Nanobody recognition of an XRE family antidote protein

A helical phenylalanine, set between a glutamate and an arginine on one side and an aliphatic patch on the other in the binder's footprint, marked this site on a bacterial protein. The target was the XRE family plasmid maintenance system antidote protein from Alphaproteobacteria, or possibly one domain of it. All structures and binding outcomes here came from prediction, and none was measured at the bench.

Target sequence: MVAVHPGRILKRELEARAMSANRLAIALRLPSGRITDILNGKRGISPETALRLGRYFGNEPRFWMNLQSTYELAVAEREIGEKIIAEITPDAA

Starting nanobody: QVQLQESGGGLVQAGGSLRLSCAASGNTSSIWITGWYRQAPGKERELVASITDDGEADYADSVKGRFTISRDNAKNTVYLQMNSLKPEDTAVYYCAALVSLSVVRGVPPGSPYHYWGQGTQVTVSS

The predicted pose of the binder on its target:
Amino acid sequence: MVAVHPGRILKRELEARAMSANRLAIALRLPSGRITDILNGKRGISPETALRLGRYFGNEPRFWMNLQSTYELAVAEREIGEKIIAEITPDAA
Amino acid sequence: QVQLQESGGGLVQAGGSLRLSCAASGNTSSIWITGWYRQAPGKERELVASITDDGEADYADSVKGRFTISRDNAKNTVYLQMNSLKPEDTAVYYCAALVSLSVVRGVPPGSPYHYWGQGTQVTVSS
């Protein structure tokens, strides 16, 4: 499974708008360190952050949650996917 | 709006190669990620490769080393070079695009990608 950290998408969006991480943090009423961590892939997008982003940009917050969940599944599959396949027999199989 | 058109599918012998093309039109400067998905009969659709607008590529483990995704900005086209093809690569291949929030604010069903092509069949015979 292949996925991009949602912070990468947010970073590209800010670059397209010539907007700094600090300006976004102020607009979202969030600490600037949290925004920077998200943009650098060190922190995920939480439901609270998705709601604040949705309010600010006028987009559906679920967009961010879908990116986050897709990324988390991709990472988990790379790390423990073979173990799970070995340990668990599908019920419908 | 963004439109995507795949081409380059077909029938090929195992060990052979194909190059798929995904031509984008419309608001192409707002595409952040282009991805190639595939869906084999009876299986779920899977993302096999993606490329960002600045050229960063990622691959599924099953195709790493055999497939290469690339982009030609002048033609607004993303390519999937598929080498050392195996019968298990047989699938319908779909191109998909994730775009700027300035273009789409809603969430399409089955996302995270906003726009999808119609798909192109790749068949690898043994």
């Amino acid at each position: 499974m292949v996925a991009v950290h949602p912070g990468r998408i947010l970073k590209r969006e800010l670059e397209a708008r010539a907007m700094s991480a600090n300006r976004l943090a102020i607009a979202l009423r969030l600490p600037s360190g949290r925004i920077t961590d998200i943009l650098n892939g060190k922190r995920g997008i939480s439901p609270e952050t998705a709601l604040r982003l949705g309010r600010y940009f006028g987009n559906e917050p679920r967009f961010w949650m879908n990116l986050q969940s897709t990324y988390e599944l991709a990472v988990a599959e790379r790390e423990i996917g073979e173990k799970i396949i070995a340990e668990i027999t599908p019920d419908a199989a | 709006q963004v439109q995507l058109q795949e081409s380059g599918g077909g029938l090929v012998q195992a060990g052979g190669s194909l190059r798929l093309s995904c031509a984008a039109s419309g608001n192409t400067s707002s595409i952040w990620i282009t991805g190639w998905y595939r869906q084999a009969p009876g299986k779920e659709r899977e993302l096999v490769a993606s490329i960002t607008d600045d050229g960063e590529a990622d691959y599924a483990d099953s195709v790493k080393g055999r497939f290469t995704i690339s982009r030609d900005n002048a033609k607004n086209t993303v390519y999937l070079q598929m080498n050392s093809l195996k019968p298990e690569d047989t699938a319908v291949y779909y191109c998909a695009a994730l775009v700027s929030l300035s273009v789409v604010r809603g969430v399409p069903p089955g996302s995270p990608y906003h726009y999808w092509g119609q798909g192109t069949q790749v068949t690898v015979s043994s």

Numbering runs sequentially along each chain, without an antibody scheme. That phenylalanine, the target's F63, initially met L98, L101, V107 and H114 of the nanobody's CDR3. CDR1 lay against the target's V4, I9, R12 and E13, while acidic CDR2 residues paired with its R8, R12 and R78. Every mutation was made in the nanobody, and each trial was compared with the working design, the best found up to then.

1. W32Y in CDR1 and S50K in CDR2 lowered computed binding. Tyrosine kept the tryptophan's hydrogen bond to target E13 and its contact with R12, but exchanged A16 for I9. Lysine reached further onto the target's V2 and V4, perhaps at the cost of bringing charge to a nonpolar patch. The starting nanobody remained the working design.

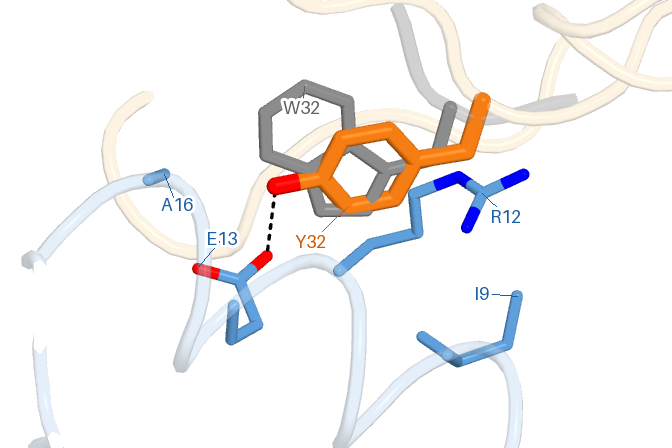
W32Y near target I9, R12, E13 and A16, with the old side chain gray, the new one orange and target residues blue. The close-ups each come from a single predicted structure, whose polar contacts are dashed; some don't hold up in repeat predictions, and the text doesn't count them.

2. With L101N, P112S and H114Y in CDR3, computed binding fell sharply. The model could no longer place the nanobody reliably. L101 had nestled among the target's F57, F63 and W64, P112 against L67, and H114 against F63. More polar residues at 101 and 112 plausibly suited these oily surfaces poorly.

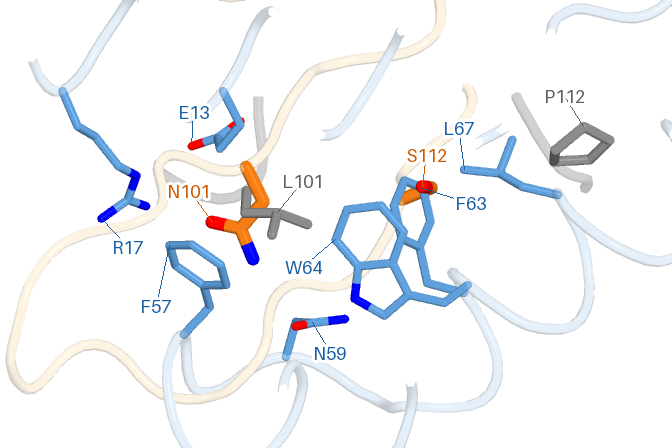
L101N and P112S, laid onto the earlier design's pose, near target F57, F63, W64 and L67.

3. V103G, V104A and V107S, all in CDR3, raised computed binding. V107 had leaned on target E60, R62 and F63, whereas serine offered E60 a hydrogen bond. Positions 103 and 104 made no lasting contact before or after, so any effect of theirs was probably on loop shape. Nanobody P112 gained contact with N66, and W32 lost its hydrogen bond to E13 while still touching it. All three mutations entered the working design.

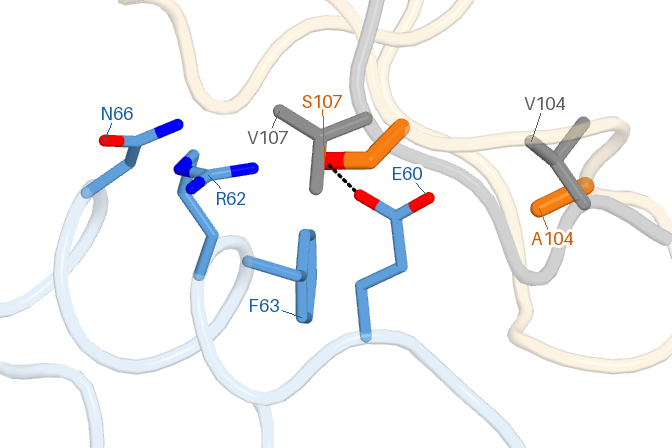
V107S and V104A, shown with target E60, R62, F63 and N66.

4. S107L and P112W sent computed binding far down. Leucine could not replace the serine's hydrogen bond and left target E60 altogether. Tryptophan kept the proline's contacts with N66 and L67 and added T70, but the extra surface may have come at the expense of proline's hold on the loop.

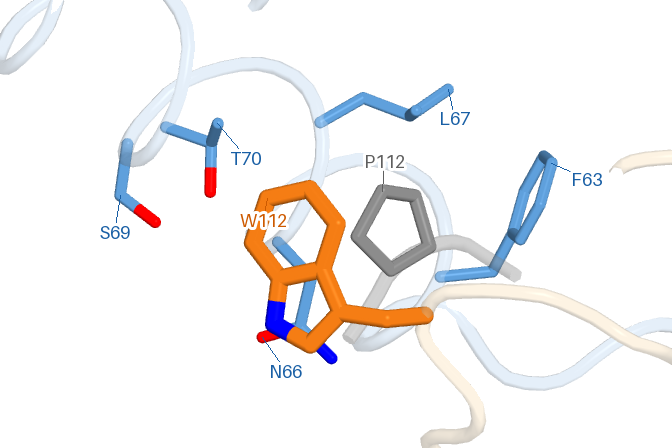
P112W beside target F63, N66, L67 and T70.

5. After L101P and S111G, computed binding dropped steeply, and no dependable complex emerged. The backbone of L101 had hydrogen-bonded to target E13, and that of S111 to N66. Proline has no amide hydrogen to donate, and glycine loosens a chain, so either could have disturbed these attachments.

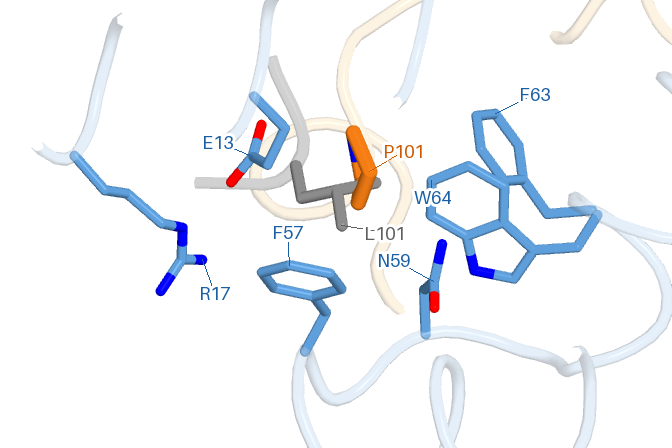
L101P among target E13, F57, N59, F63 and W64.

6. S107N and P112N brought computed binding down. N107 still touched target E60, but without the serine's hydrogen bond. N112 stayed against N66 and L67 and bonded to T70. That new polar contact apparently did not make up for what the serine and proline had supplied.

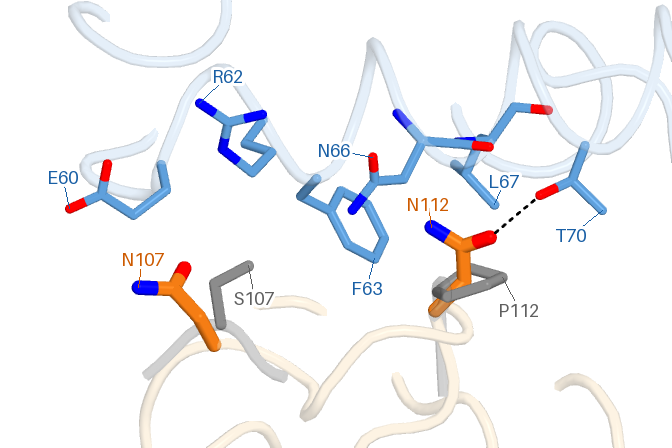
P112N and S107N near target E60, N66, L67 and T70.

7. W32Y, P109L and H114N produced a large fall in computed binding. Tyrosine hydrogen-bonded to target E13 but gave up the tryptophan's contact with I9. N114 only grazed F63, where the histidine ring had rested, and position 109 stayed clear of the target. Smaller side chains at 32 and 114 may have left nonpolar surface less well covered.

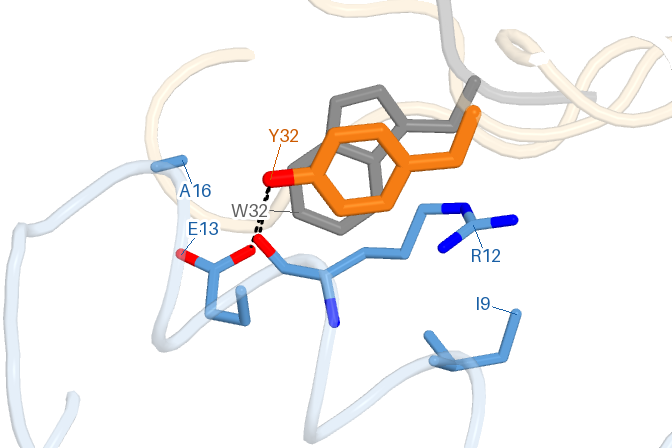
W32Y with target I9, R12, E13 and A16.

8. S107V and S111T left computed binding essentially level. The restored valine lost touch with target E60, and threonine lost the backbone bond to N66. Nanobody P109 moved against E60 and R62, and I33 against I9, possibly compensating. Neither lost bond was therefore indispensable, and S107 could not take sole credit for trial 3. The working design was unchanged.

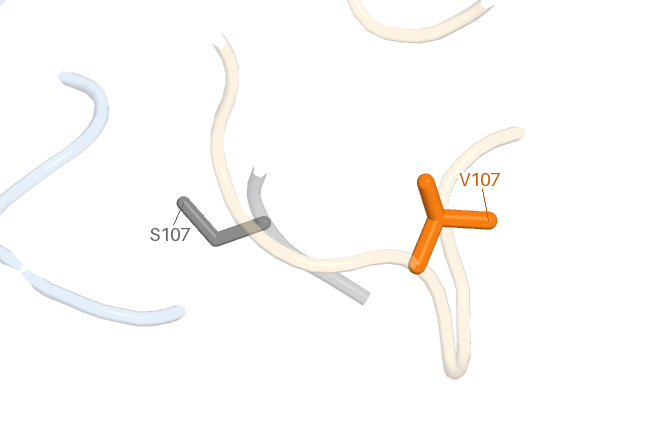
S107V, with the old binder laid onto the new pose and no target residue close enough to draw.

9. When W32L was paired with P108T, computed binding went down markedly. Leucine retained target I9 and R12 but no longer reached E13. Position 108 merely brushed N66 with either residue. The loss of a broad ring beside R12 and E13 was one plausible cause, and a less rigid CDR3 another.

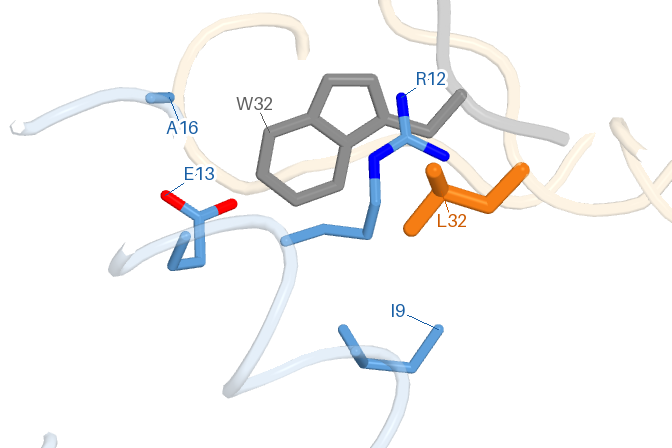
W32L facing target I9, R12, E13 and A16.

10. S50M, P108S and S111R cut computed binding heavily. Methionine covered the target's V2 and V4 but forfeited the serine's hydrogen bond to the V2 backbone. In CDR3, R111 lost the backbone bond to N66, although G110 formed one, S108 drifted away, and P112 left L67. Both loops may have contributed to the fall.

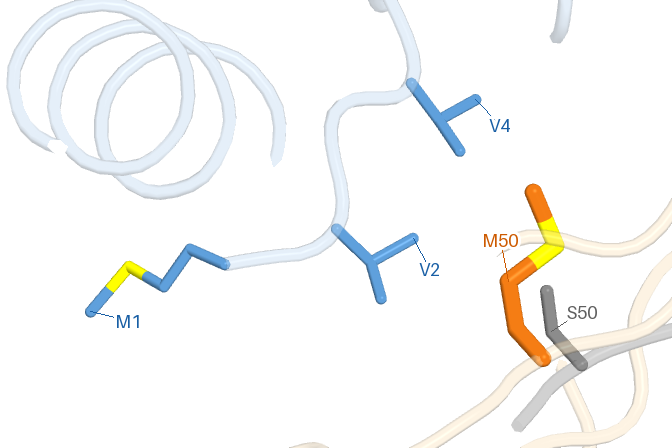
S50M beside target M1, V2 and V4.

11. Computed binding under G110A, S111N and Y113F declined. Position 110 lost its faint contact with target N66, position 111 its backbone bond, and P112 its contact with the same residue. Position 113 remained off the interface. This stretch of CDR3 seemed to have eased away from the helix.

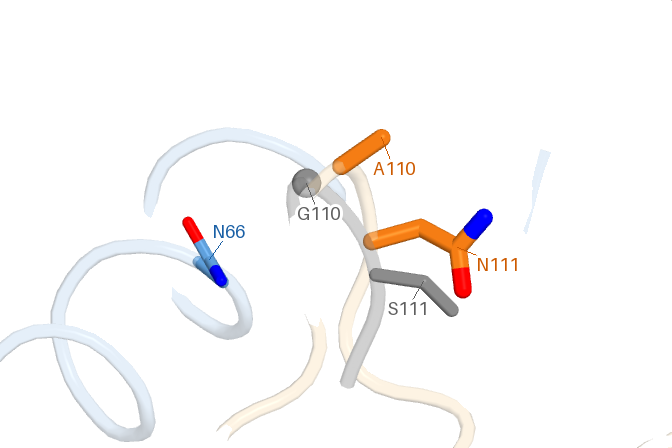
S111N and G110A next to target N66.

12. W32L, L98V and L101D made computed binding plunge, leaving the model unsure where the nanobody sat. W32 and L98 had both covered target I9, and both were shortened. Aspartate at 101 would have put a negative charge among aromatic rings and beside E13, a probable double penalty.

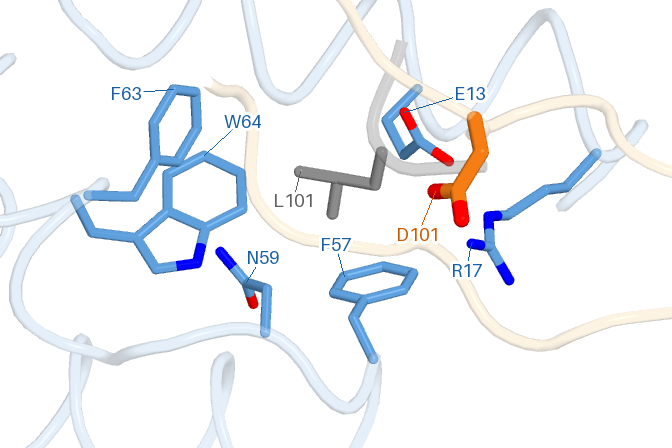
L101D, laid onto the earlier design's pose, among target E13, F57, F63 and W64.

13. With S50N and G110D, computed binding went up. Asparagine preserved the serine's contact with target V2 and its hydrogen bond to that backbone. D110, like the glycine, only skimmed N66, but the backbone of nanobody P108 gained a bond to it. A better seated CDR3 might explain the rise, though the contacts changed little. Both mutations joined the working design.

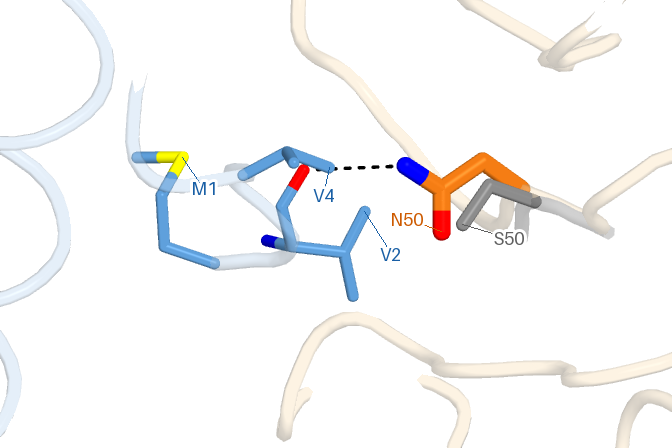
S50N beside target M1, V2 and V4.

14. L101W and P112Y drove computed binding sharply down. No trustworthy placement was found. The leucine had fitted against target E13, F57, N59 and F63, and the proline against N66 and L67. Both replacements offered ample nonpolar surface, which suggested that shape mattered as well as hydrophobicity.

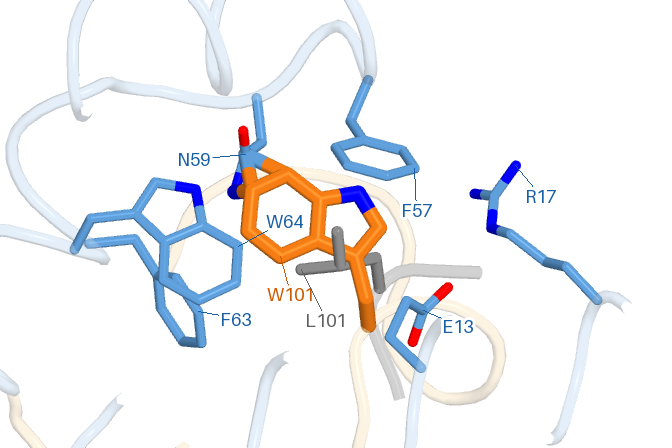
L101W among target E13, F57, N59, F63 and W64.

15. D58V, L101Y and P109D also changed CDR2 and CDR3 together, and computed binding collapsed, with the nanobody's position left unresolved. D58 had touched target V2, and the backbone of P109 had bonded to N66. Tyrosine may have been too large for the leucine's place beside F57 and F63, though its companions obscured its share.

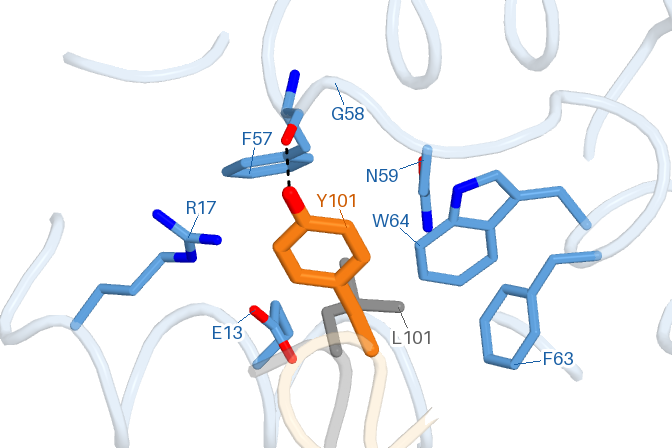
L101Y among target E13, F57, N59, F63 and W64.

16. I33V, S111E and P112T reduced computed binding greatly. The shorter V33 lost target V4, and T112 kept L67 but not N66. The backbone bond to N66 vanished at 111 and appeared at 110. Nanobody N50 and S107 lost their bonds to V2 and E60, suggesting a wider shift in fit.

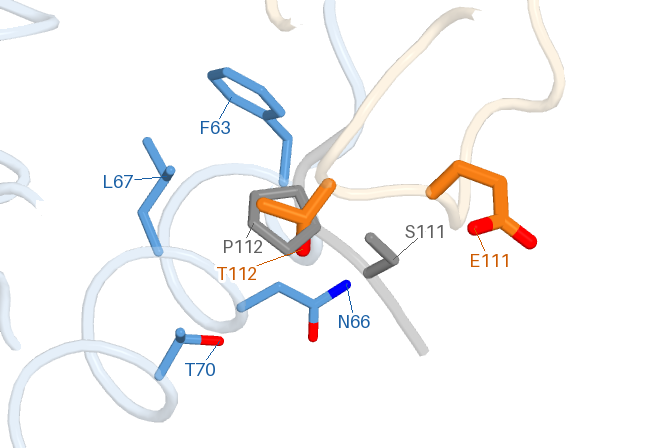
P112T and S111E near target F63, N66, L67 and T70.

17. Following L98F and S111N, computed binding was far lower. Phenylalanine extended from target I9 to F63 and L67, yet N111 left the target, and N50 and S107 again lost their hydrogen bonds. The larger ring may have wedged the surfaces apart, although S111N had also accompanied the decline in trial 11.

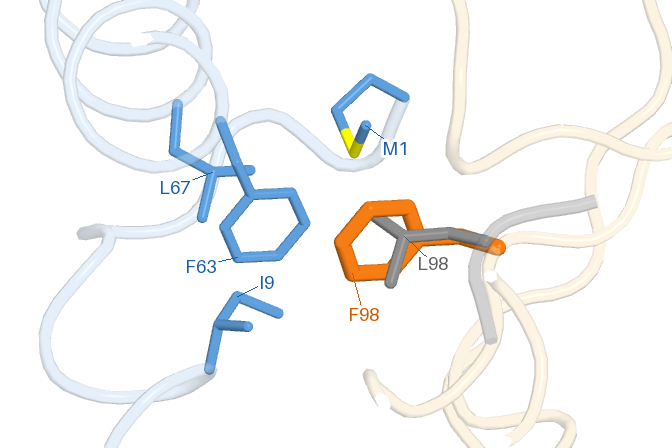
L98F with target M1, I9, F63 and L67.

18. T52E in CDR2 and P108S in CDR3 took computed binding down. Glutamate formed salt bridges with target R8 and R12, where threonine had scarcely reached R8. S108 kept the backbone bond to N66, but N50 lost its bond to V2. With nanobody E56 and D53 already pairing with those arginines, another acid may have added little.

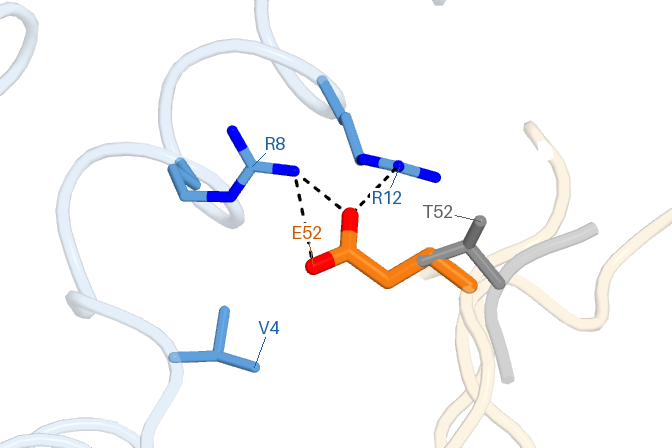
T52E facing target V4, R8 and R12.

The best design overall was that of trial 13, carrying S50N, V103G, V104A, V107S and G110D. Its computed binding was far above that of the starting nanobody, and its interface was predicted with confidence.

Final nanobody: QVQLQESGGGLVQAGGSLRLSCAASGNTSSIWITGWYRQAPGKERELVANITDDGEADYADSVKGRFTISRDNAKNTVYLQMNSLKPEDTAVYYCAALVSLSGARGSPPDSPYHYWGQGTQVTVSS

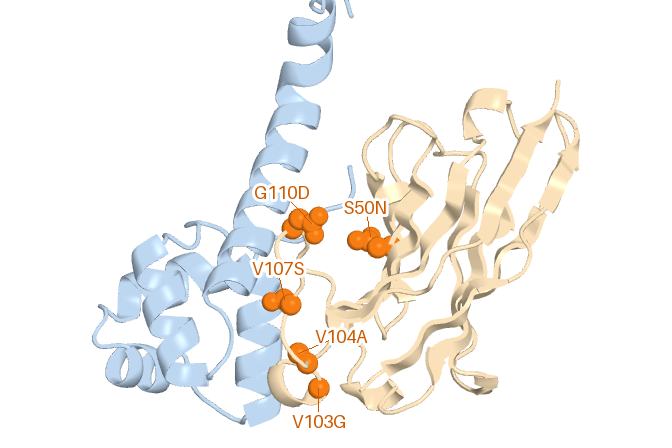
The final complex, with the target pale blue, the nanobody pale orange and side chains that differ from the start as orange spheres.

No mutation was tested alone, so the preferences of this target remained inferences. The predictions most clearly favored leucine at nanobody position 101, with its side chain against target F57 and F63 and its backbone bonded to E13. Every variant that replaced it, whether with a polar residue, proline or an aromatic ring, lost a reliable placement. They also favored tryptophan at 32 beside R12 and E13, proline at 112 against N66 and L67, and histidine at 114 against F63, with the aliphatic I33 and L98 covering V4 and I9.

Around that core, the predictions favored a small polar residue at 50 to bond with the target's V2 backbone, the existing acids at 53 and 56 opposite R12 and R8, and a CDR3 backbone running close to N66. Serine at 107 suited E60, though valine was tolerated in one setting. They disfavored variants with long side chains at 50 or added bulk at 98, 101 or 112, and extra salt bridges to the target's arginines did not rescue designs that gave up contacts elsewhere.